# Shaping an antibody Fv against a DUF3606 protein

The target is a DUF3606 domain-containing protein from an unclassified Phenylobacterium.

Target sequence: MRPDEPKSFDPHEPIDLRNPAKVREMTEKLDCSEDDLVEAVERVGPQPVAVAIFLGRSNALEIGA

Starting Fv, with VH and VL each numbered sequentially: VH: QITLKESGPTLVKPTQTLTLTCTFSGFSDDDEEVVLSWIRQPPGKALEWLALIFLNDISLNNPSLKSRLTVTKDTSKNQVVLTMTNMDPVDTATYYCARSYLNLGFDYWGQGTLVTVSS VL: DIQMTQSPSSLSTSVGDRVTITCRASQGISNSLAWYQQKPGKAPKLLIYEASSLQSGVASRFSGSGSGTDFTFTISSLQPEDVATYFCQQLSGPHTTFGQGTKLEIK

Here is the predicted structure of the unmutated complex.
Amino acid sequence: MRPDEPKSFDPHEPIDLRNPAKVREMTEKLDCSEDDLVEAVERVGPQPVAVAIFLGRSNALEIGA
Amino acid sequence: QITLKESGPTLVKPTQTLTLTCTFSGFSDDDEEVVLSWIRQPPGKALEWLALIFLNDISLNNPSLKSRLTVTKDTSKNQVVLTMTNMDPVDTATYYCARSYLNLGFDYWGQGTLVTVSS
Amino acid sequence: DIQMTQSPSSLSTSVGDRVTITCRASQGISNSLAWYQQKPGKAPKLLIYEASSLQSGVASRFSGSGSGTDFTFTISSLQPEDVATYFCQQLSGPHTTFGQGTKLEIK
Repeated sequence: MRPDEPKSFDPHEPIDLRNPAKVREMTEKLDCSEDDLVEAVERVGPQPVAVAIFLGRSNALEIGA
Repeated sequence: QITLKESGPTLVKPTQTLTLTCTFSGFSDDDEEVVLSWIRQPPGKALEWLALIFLNDISLNNPSLKSRLTVTKDTSKNQVVLTMTNMDPVDTATYYCARSYLNLGFDYWGQGTLVTVSS
Repeated sequence: DIQMTQSPSSLSTSVGDRVTITCRASQGISNSLAWYQQKPGKAPKLLIYEASSLQSGVASRFSGSGSGTDFTFTISSLQPEDVATYFCQQLSGPHTTFGQGTKLEIK
């Protein structure tokens, strides 16, 4: 049985820090703490690509080519 | 194809402000995975990253140079501008503009411009 | 800052020899490491990204390996045109840093 792959996350959808499920998803994907995620969003904005670059985790996004 | 070219003064006096322009072509400035950076290399020494600028115009500066650096982008001209205040002879270096895809490394570089800081 | 310590600082060897250059990071950087070739008066040329991935258009005699803090760059069979300085670079965060370089010469 092939599991339903939930769409991992939209790498272009801004990170919503008010959404606990999104925060958990992003901290897991980026291998970072919530404090790190909050700081990154504050420094470079809520776009996942910019946050990943700030955290040194851009390869973790595996943005489709 | 993809090119970057640095332009600006090659001789600057101590305490003056340096302004360098990087003109790029061959890629879209709306590609959010592309990051433009300024990097310098003093003669015979290691490369030093200065700053980067994202598509959304947020920039990050090397903390050792803090408030001396300002990086801005002019999308209509395909240009990124570095301003560096209070130049000193230790700032003598070749200044490069470079492009990266994400943070995977700088795959395209300008030819560099030597800036000499001297009385 | 993450310090990159590169060794050796210079190396002289013969055409056809295997060349090995190492970089050590002062803290873990996973695989976020690139290798560059730089010839005098020229900008660096990216050879390897993500520690081991060969950049498009780069000869297959160049390779990289390693993860964490210890990284190795290899030229399997040195060619005359490979005379250059080679640098590593960590990209674990926005403040990227470079090794001091290894000057490679032919005996």

Every structure here is predicted, and every binding outcome is inferred from those models rather than measured.

## The heavy-chain loops and their light-chain neighbours

The first mutant has phenylalanine in place of VH Glu33 and glycine in place of VH Leu102, and it comes out far ahead in the prediction. The starting Fv could not be placed reliably on the target, so there are no earlier contacts to compare. Now VH Phe33, in CDR-H1, lies against target Val49, Ser58, Leu61 and Glu62, while VH Gly102, in CDR-H3, grazes target Ile53 and Ser58. A ring plausibly suits this partly hydrophobic patch better than a carboxylate, and glycine may make room, but their effects cannot be separated. This mutant becomes the current lead.

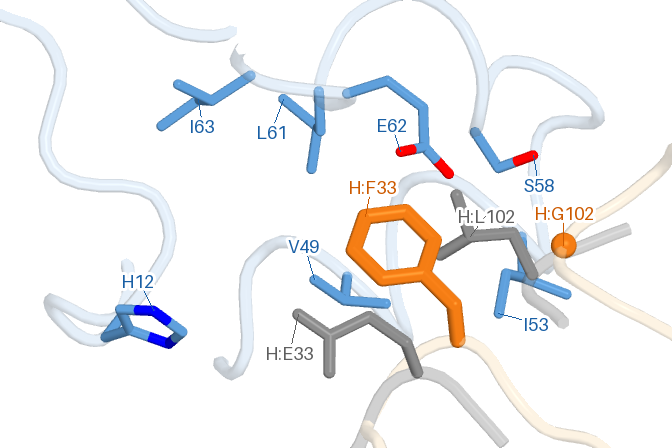
Phenylalanine in place of VH Glu33 and glycine in place of VH Leu102, with old side chains gray, new ones orange, and target residues including Val49, Ile53 and Leu61 blue. Throughout, dashed lines are the polar contacts of just the one model drawn; only those that persist from model to model count as bonds in the text.

Leucine in place of VH Phe54, with tyrosine in place of VL Glu50, leaves computed binding about level. In CDR-H2, leucine keeps the ring's contacts with target Val44 and Ile53 but loses Ala50. In CDR-L2, tyrosine rests against target Asn59, where glutamate made a hydrogen bond. Neither mutation is kept.

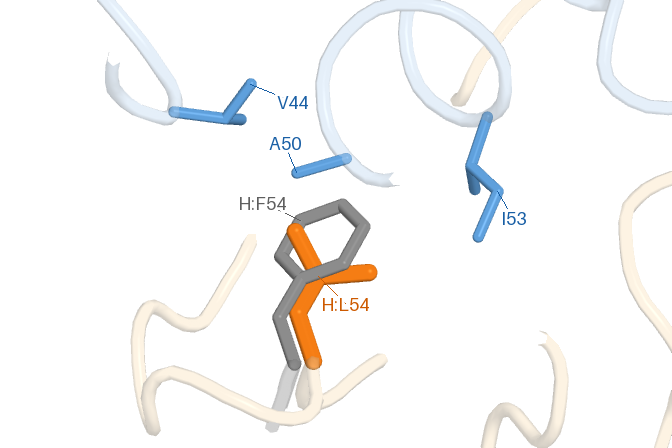
Leucine in place of VH Phe54, beside target Val44, Ala50 and Ile53.

With phenylalanine in place of VH Leu55 and arginine in place of VL Ser30, computed binding goes up. Neither old residue touched the target consistently. VH Phe55 now meets target Gln47, which also gains a hydrogen bond from VH Asn56. VL Arg30, in CDR-L1, forms a salt bridge with target Asp31, though it also lies against the like-charged target Arg57. Either mutation could supply the gain, and both enter the current lead.

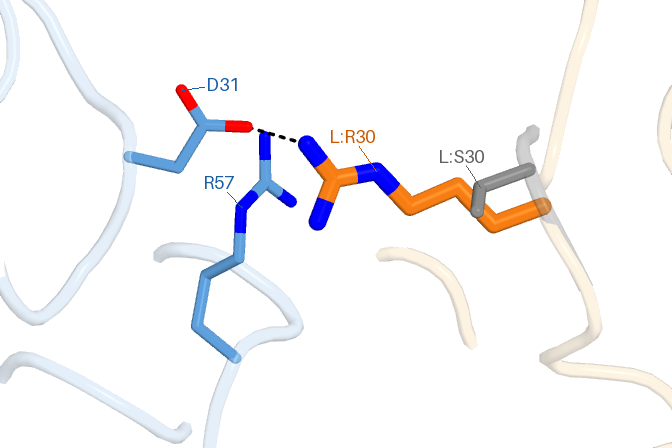
Arginine in place of VL Ser30, near target Asp31 and Arg57.

Histidine in place of VH Phe33, together with leucine in place of VH Ile58, is expected to hurt. Histidine holds on to target Val49 but gives up Leu61 and Glu62, and the bond from VH Asn56 to target Gln47 disappears. Leucine touches target Val44 just as isoleucine did. The smaller, more polar ring is therefore the likelier cause, and the current lead stays.

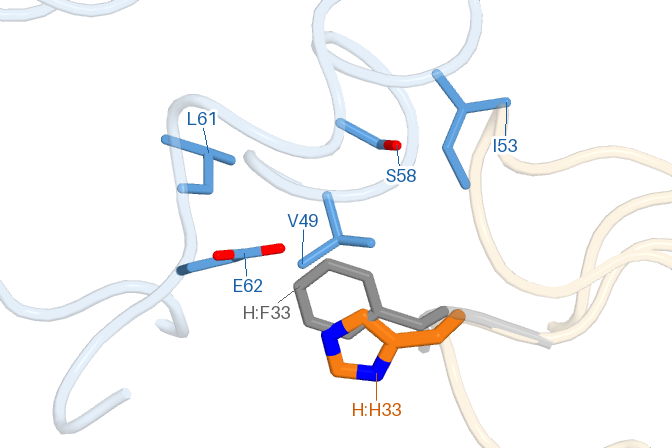
Histidine in place of VH Phe33, with target Val49, Leu61 and Glu62.

## CDR-H3 and the surrounding contacts

A mutant with tryptophan in place of VH Glu32 and valine in place of VH Asn103 comes out behind in the prediction. Tryptophan trades a hydrogen bond to target His12 for packing against His12 and Gln47, while retaining Val49. The asparagine made hydrogen bonds to the target backbone at Ile53, Arg57 and Ser58, and to the Ser58 side chain. Valine makes none, though it touches target Ile53, Gly56 and Ser58. This pair alone cannot show which change matters, and both are dropped.

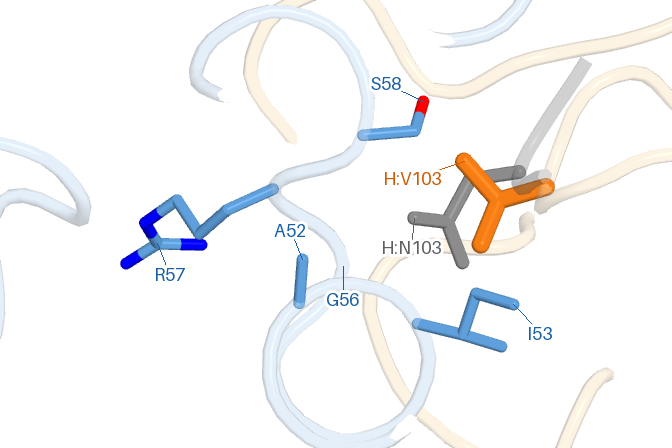
Valine in place of VH Asn103, beside target Ile53, Gly56, Arg57 and Ser58.

Proline in place of VH Asn103 and glycine in place of VL Arg30 are together predicted to diminish binding. Proline, which lacks a backbone NH and restricts loop shape, touches target Ser58 and Leu61 without hydrogen bonding. Glycine loses the salt bridge and only brushes target Asn59. The whole Fv shifts, with VH Phe33 leaving target Leu61 and reaching Pro11 and His12, so no single contact can be blamed. The mutant is set aside.

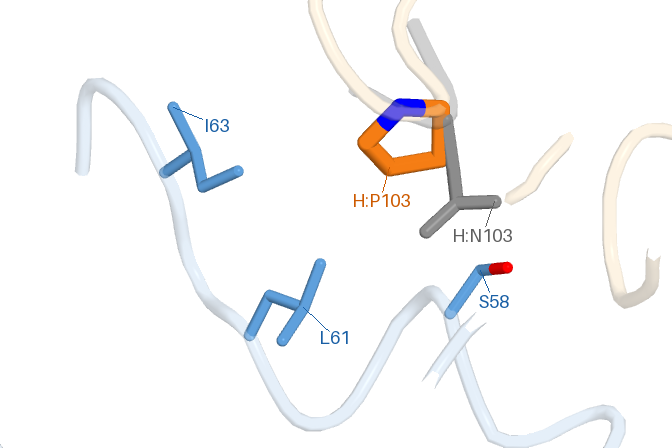
Proline in place of VH Asn103 near target Ser58, Leu61 and Ile63, with the old binder laid onto the new pose.

Computed binding hardly moves with phenylalanine in place of VH Leu104 and serine in place of VL Arg30. The ring settles against target Asn59 and Glu62, where leucine only grazed Glu62, while serine has no lasting contact. Either the salt bridge to target Asp31 is worth little, or the new packing offsets its loss. The current lead is unchanged.

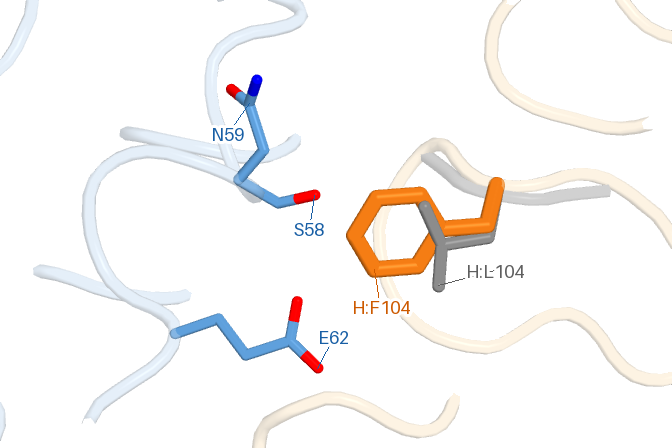
Phenylalanine in place of VH Leu104, with target Ser58, Asn59 and Glu62.

On its own, valine in place of VH Ile58 ties with the current lead in the prediction. Both branched side chains reach target Val44 from CDR-H2, so isoleucine's extra carbon appears dispensable. With nothing gained, isoleucine stays.

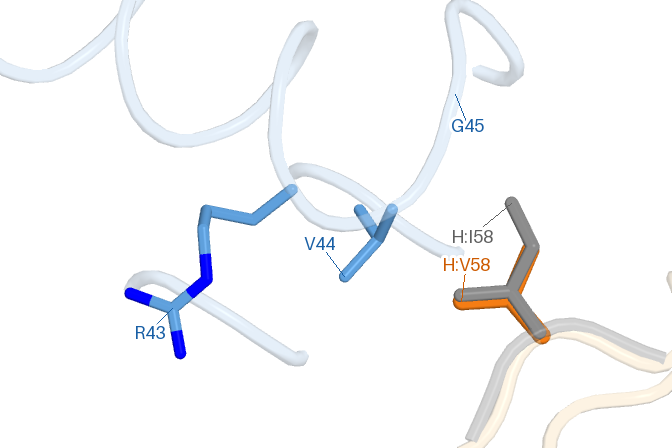
Valine in place of VH Ile58, next to target Arg43, Val44 and Gly45.

Computed binding goes down with tyrosine in place of VH Phe54 and glutamine in place of VH Asn103. Tyrosine keeps target Val44 and Ile53, while the contact with target Ala50 passes to VH Phe55. Glutamine, one methylene longer than asparagine, hydrogen bonds to target Gly56 and Ser58 but no longer touches Ile53. Retaining an amide does not guarantee the same fit, and neither mutation is carried forward.

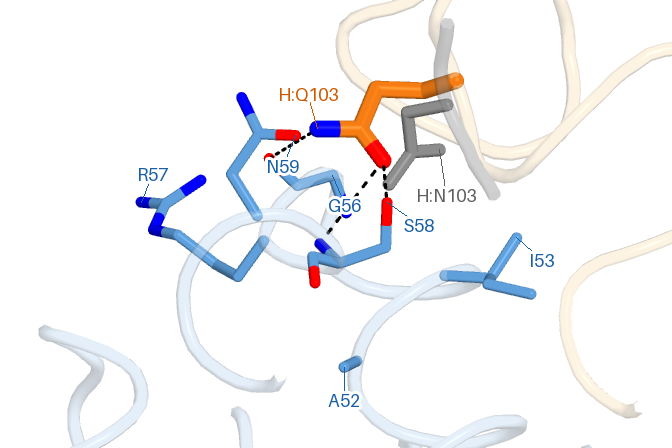
Glutamine in place of VH Asn103, near target Ile53, Gly56 and Ser58.

## CDR-H1 and the patch around target Val49

Threonine in place of VH Phe33, paired with lysine in place of VL Arg30, falls behind in the prediction. Lysine preserves the salt bridge to target Asp31, though it stops packing against Arg57. Threonine touches only target Ile63, abandoning Val49, Leu61 and Glu62, and VH Asn56 loses its bond to target Gln47. A small polar residue probably covers this patch poorly. The current lead stands.

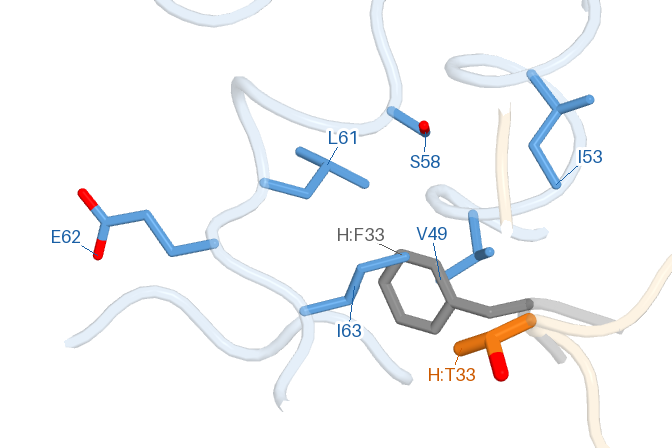
Threonine in place of VH Phe33, with target Val49, Leu61, Glu62 and Ile63.

Combining leucine in place of VH Phe33 with arginine in place of VH Gly102 is predicted to diminish binding. Leucine meets target Val49 and Ile63 but misses Leu61 and Glu62. Arginine adds hydrogen bonds to target Ser58 and Leu61, yet VH Val35 and VH Asn103 each lose an interaction with target Ile53, and VH Leu60 leaves target Phe54. The new polar contacts may not repay the disturbed packing, and the pair is discarded.

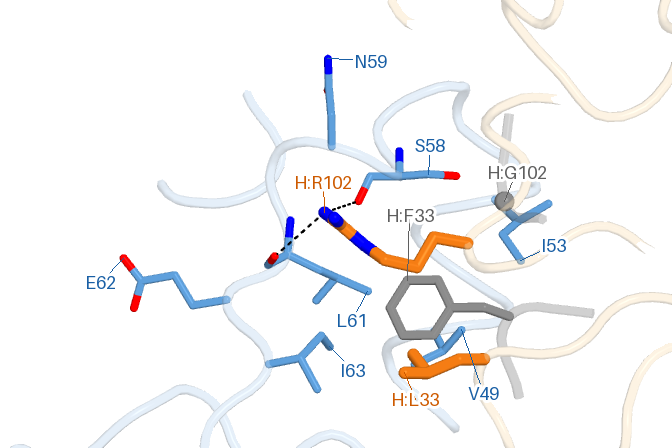
Leucine in place of VH Phe33 and arginine in place of VH Gly102, among target Val49, Ser58, Leu61 and Ile63.

Isoleucine in place of VH Glu32, with leucine in place of VH Phe33, is also expected to hurt. Isoleucine loses the hydrogen bond to target His12 but spreads over Pro11, His12, Val49 and Ile63. Leucine again sits on target Val49 and Ile63. Hydrophobic character alone seems insufficient in this loop, and the current lead keeps both its residues.

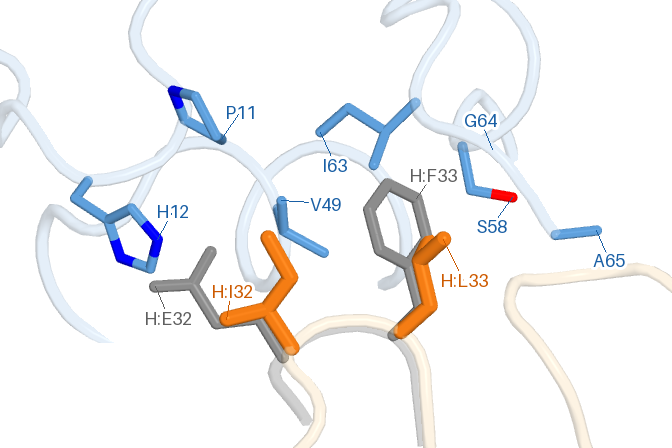
Isoleucine in place of VH Glu32 and leucine in place of VH Phe33, by target Pro11, His12, Val49 and Ile63.

Methionine in place of VH Glu32 makes little difference to computed binding. It keeps target Val49 and exchanges the His12 hydrogen bond for packing against Pro11 and His12. That bond appears replaceable, but the mutation is not adopted.

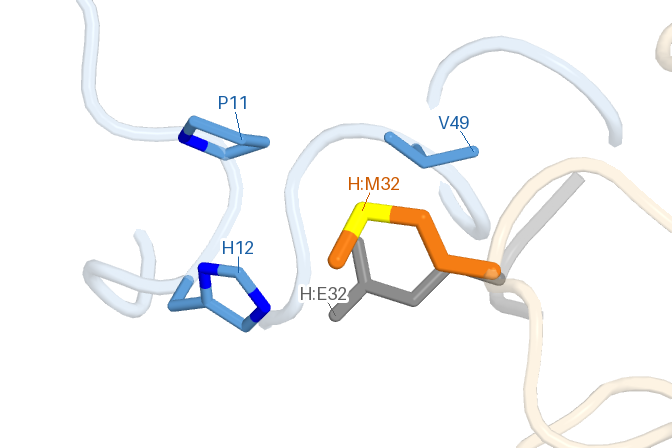
Methionine in place of VH Glu32, beside target Pro11, His12 and Val49.

Tryptophan in place of VH Glu32, this time alone, comes out about even in the prediction and is not kept. As before, it covers target His12, Gln47 and Val49 without glutamate's hydrogen bond. Since this mutation is tolerated, valine in place of VH Asn103 probably caused the loss when the two came together.

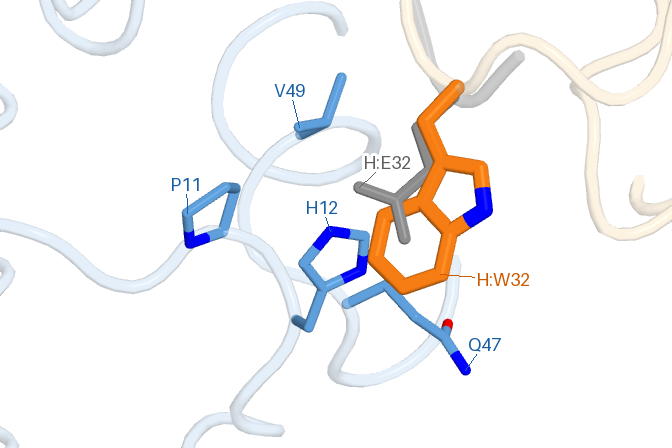
Tryptophan in place of VH Glu32, with target Pro11, His12, Gln47 and Val49.

## The helical face at target Val44 and Ile53

Tyrosine in place of VH Phe54, also alone, leaves computed binding essentially unchanged. The ring still contacts target Val44 and Ile53, and losing Ala50 has no evident cost. This points to glutamine in place of VH Asn103 as the liability in the earlier pair. The current lead retains phenylalanine.

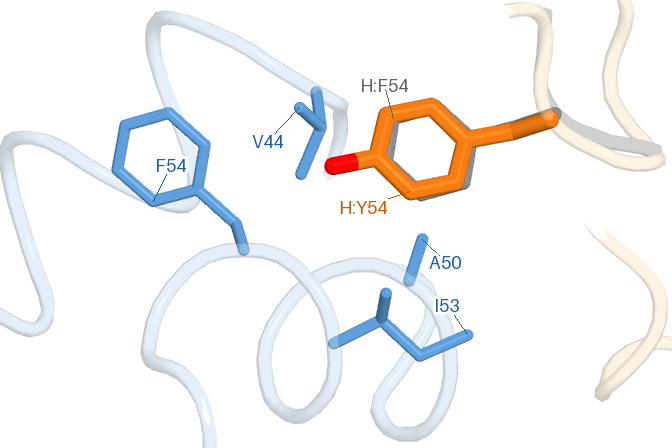
Tyrosine in place of VH Phe54, near target Val44, Ala50 and Ile53.

Valine in place of VH Ile58 plus phenylalanine in place of VH Leu60 is expected neither to help nor to hurt. Valine still touches target Val44, and the ring adds target Arg43 to leucine's contacts with target Val44 and Phe54. VL Ser92 gains a backbone hydrogen bond with target Gly56, while VH Glu32 loses its bond to target His12. These changes may be small or may cancel, and neither mutation is kept.

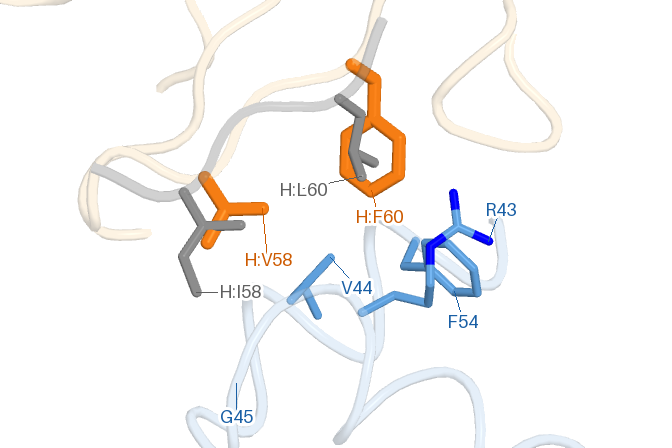
Valine in place of VH Ile58 and phenylalanine in place of VH Leu60, beside target Arg43, Val44 and Phe54.

With aspartate in place of VH Glu32 and threonine in place of VH Ile58, the prediction is again level. The shorter acid preserves the hydrogen bond to target His12 and the contact with Val49. Threonine, despite its hydroxyl, still rests on target Val44. Similar contacts fit the similar outcome, and the current lead remains.

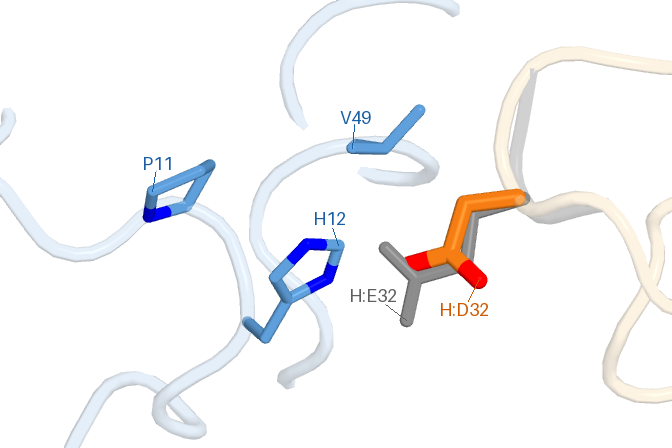
Aspartate in place of VH Glu32, next to target Pro11, His12 and Val49.

Tyrosine in place of VH Asn103 is predicted to boost binding, and it joins the current lead. All of asparagine's hydrogen bonds to the target vanish, leaving a ring against target Ile53. Nearby, the VH Gly102 backbone now bonds to target Ser58, VH Leu104 packs against that serine, and VH Phe33 reaches target Pro11. Meanwhile VH Glu32 leaves target Val49, VH Val35 leaves target Ile53, and VH Asn56 loses its bond to target Gln47. The contacts do not fully explain the gain. Perhaps a broad ring covers target Ile53 in a way that valine, proline and glutamine cannot, while its neighbours satisfy Ser58.

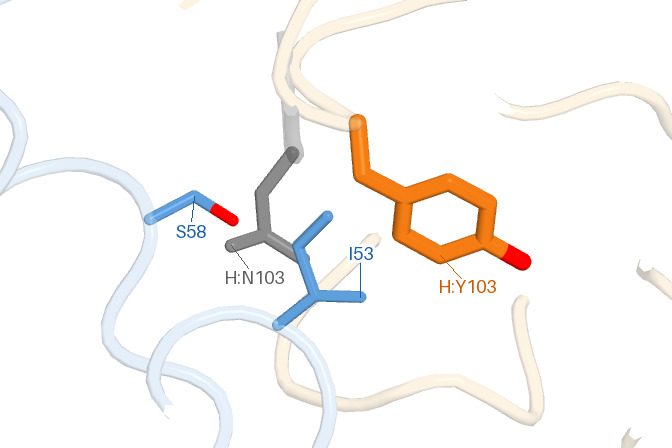
Tyrosine in place of VH Asn103 near target Ile53 and Ser58, with the old binder laid onto the new pose.

## The interface as a whole

This last mutant is the best overall, far ahead of the start in the prediction. It carries VH Phe33, VH Phe55, VH Gly102, VH Tyr103 and VL Arg30.

Final Fv: VH: QITLKESGPTLVKPTQTLTLTCTFSGFSDDDEFVVLSWIRQPPGKALEWLALIFFNDISLNNPSLKSRLTVTKDTSKNQVVLTMTNMDPVDTATYYCARSYGYLGFDYWGQGTLVTVSS VL: DIQMTQSPSSLSTSVGDRVTITCRASQGIRNSLAWYQQKPGKAPKLLIYEASSLQSGVASRFSGSGSGTDFTFTISSLQPEDVATYFCQQLSGPHTTFGQGTKLEIK

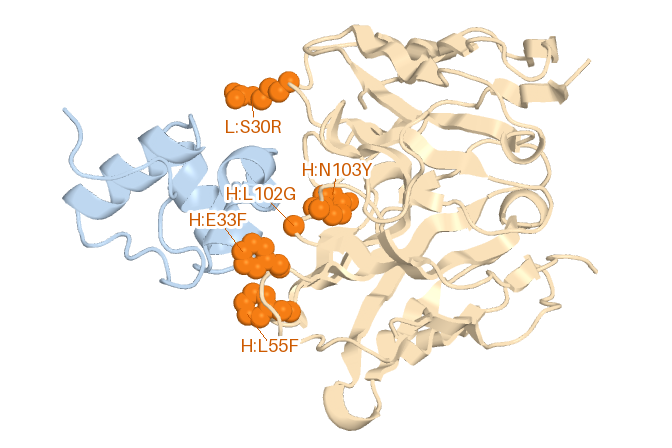
The final complex, with the target pale blue, the binder pale orange and side chains that differ from the start as orange spheres.

The predictions favor aromatic side chains over the target's hydrophobic helical surface. VH Phe33 finishes against target Pro11, His12, Val49 and Ile63, and every mutant replacing it falls behind, although each carries a second mutation. VH Tyr103, on target Ile53, is the only gain traced to a single mutation. Glycine beside it, VH Phe55 on target Gln47 and VL Arg30 opposite target Asp31 all belong to favored pairs, so their individual worth is uncertain.

Other positions allow more freedom. VH 54 accepts phenylalanine, tyrosine or leucine against target Val44 and Ile53, VH 58 accepts smaller branched residues, and VH 32 accepts acids, methionine or tryptophan.

The models argue against histidine, threonine or leucine at VH 33, against valine, proline or glutamine at VH 103, and tentatively against arginine at VH 102, all on evidence from paired mutations. For this target, they favor well-placed rings near Val49 and Ile53 over simply adding hydrogen bonds.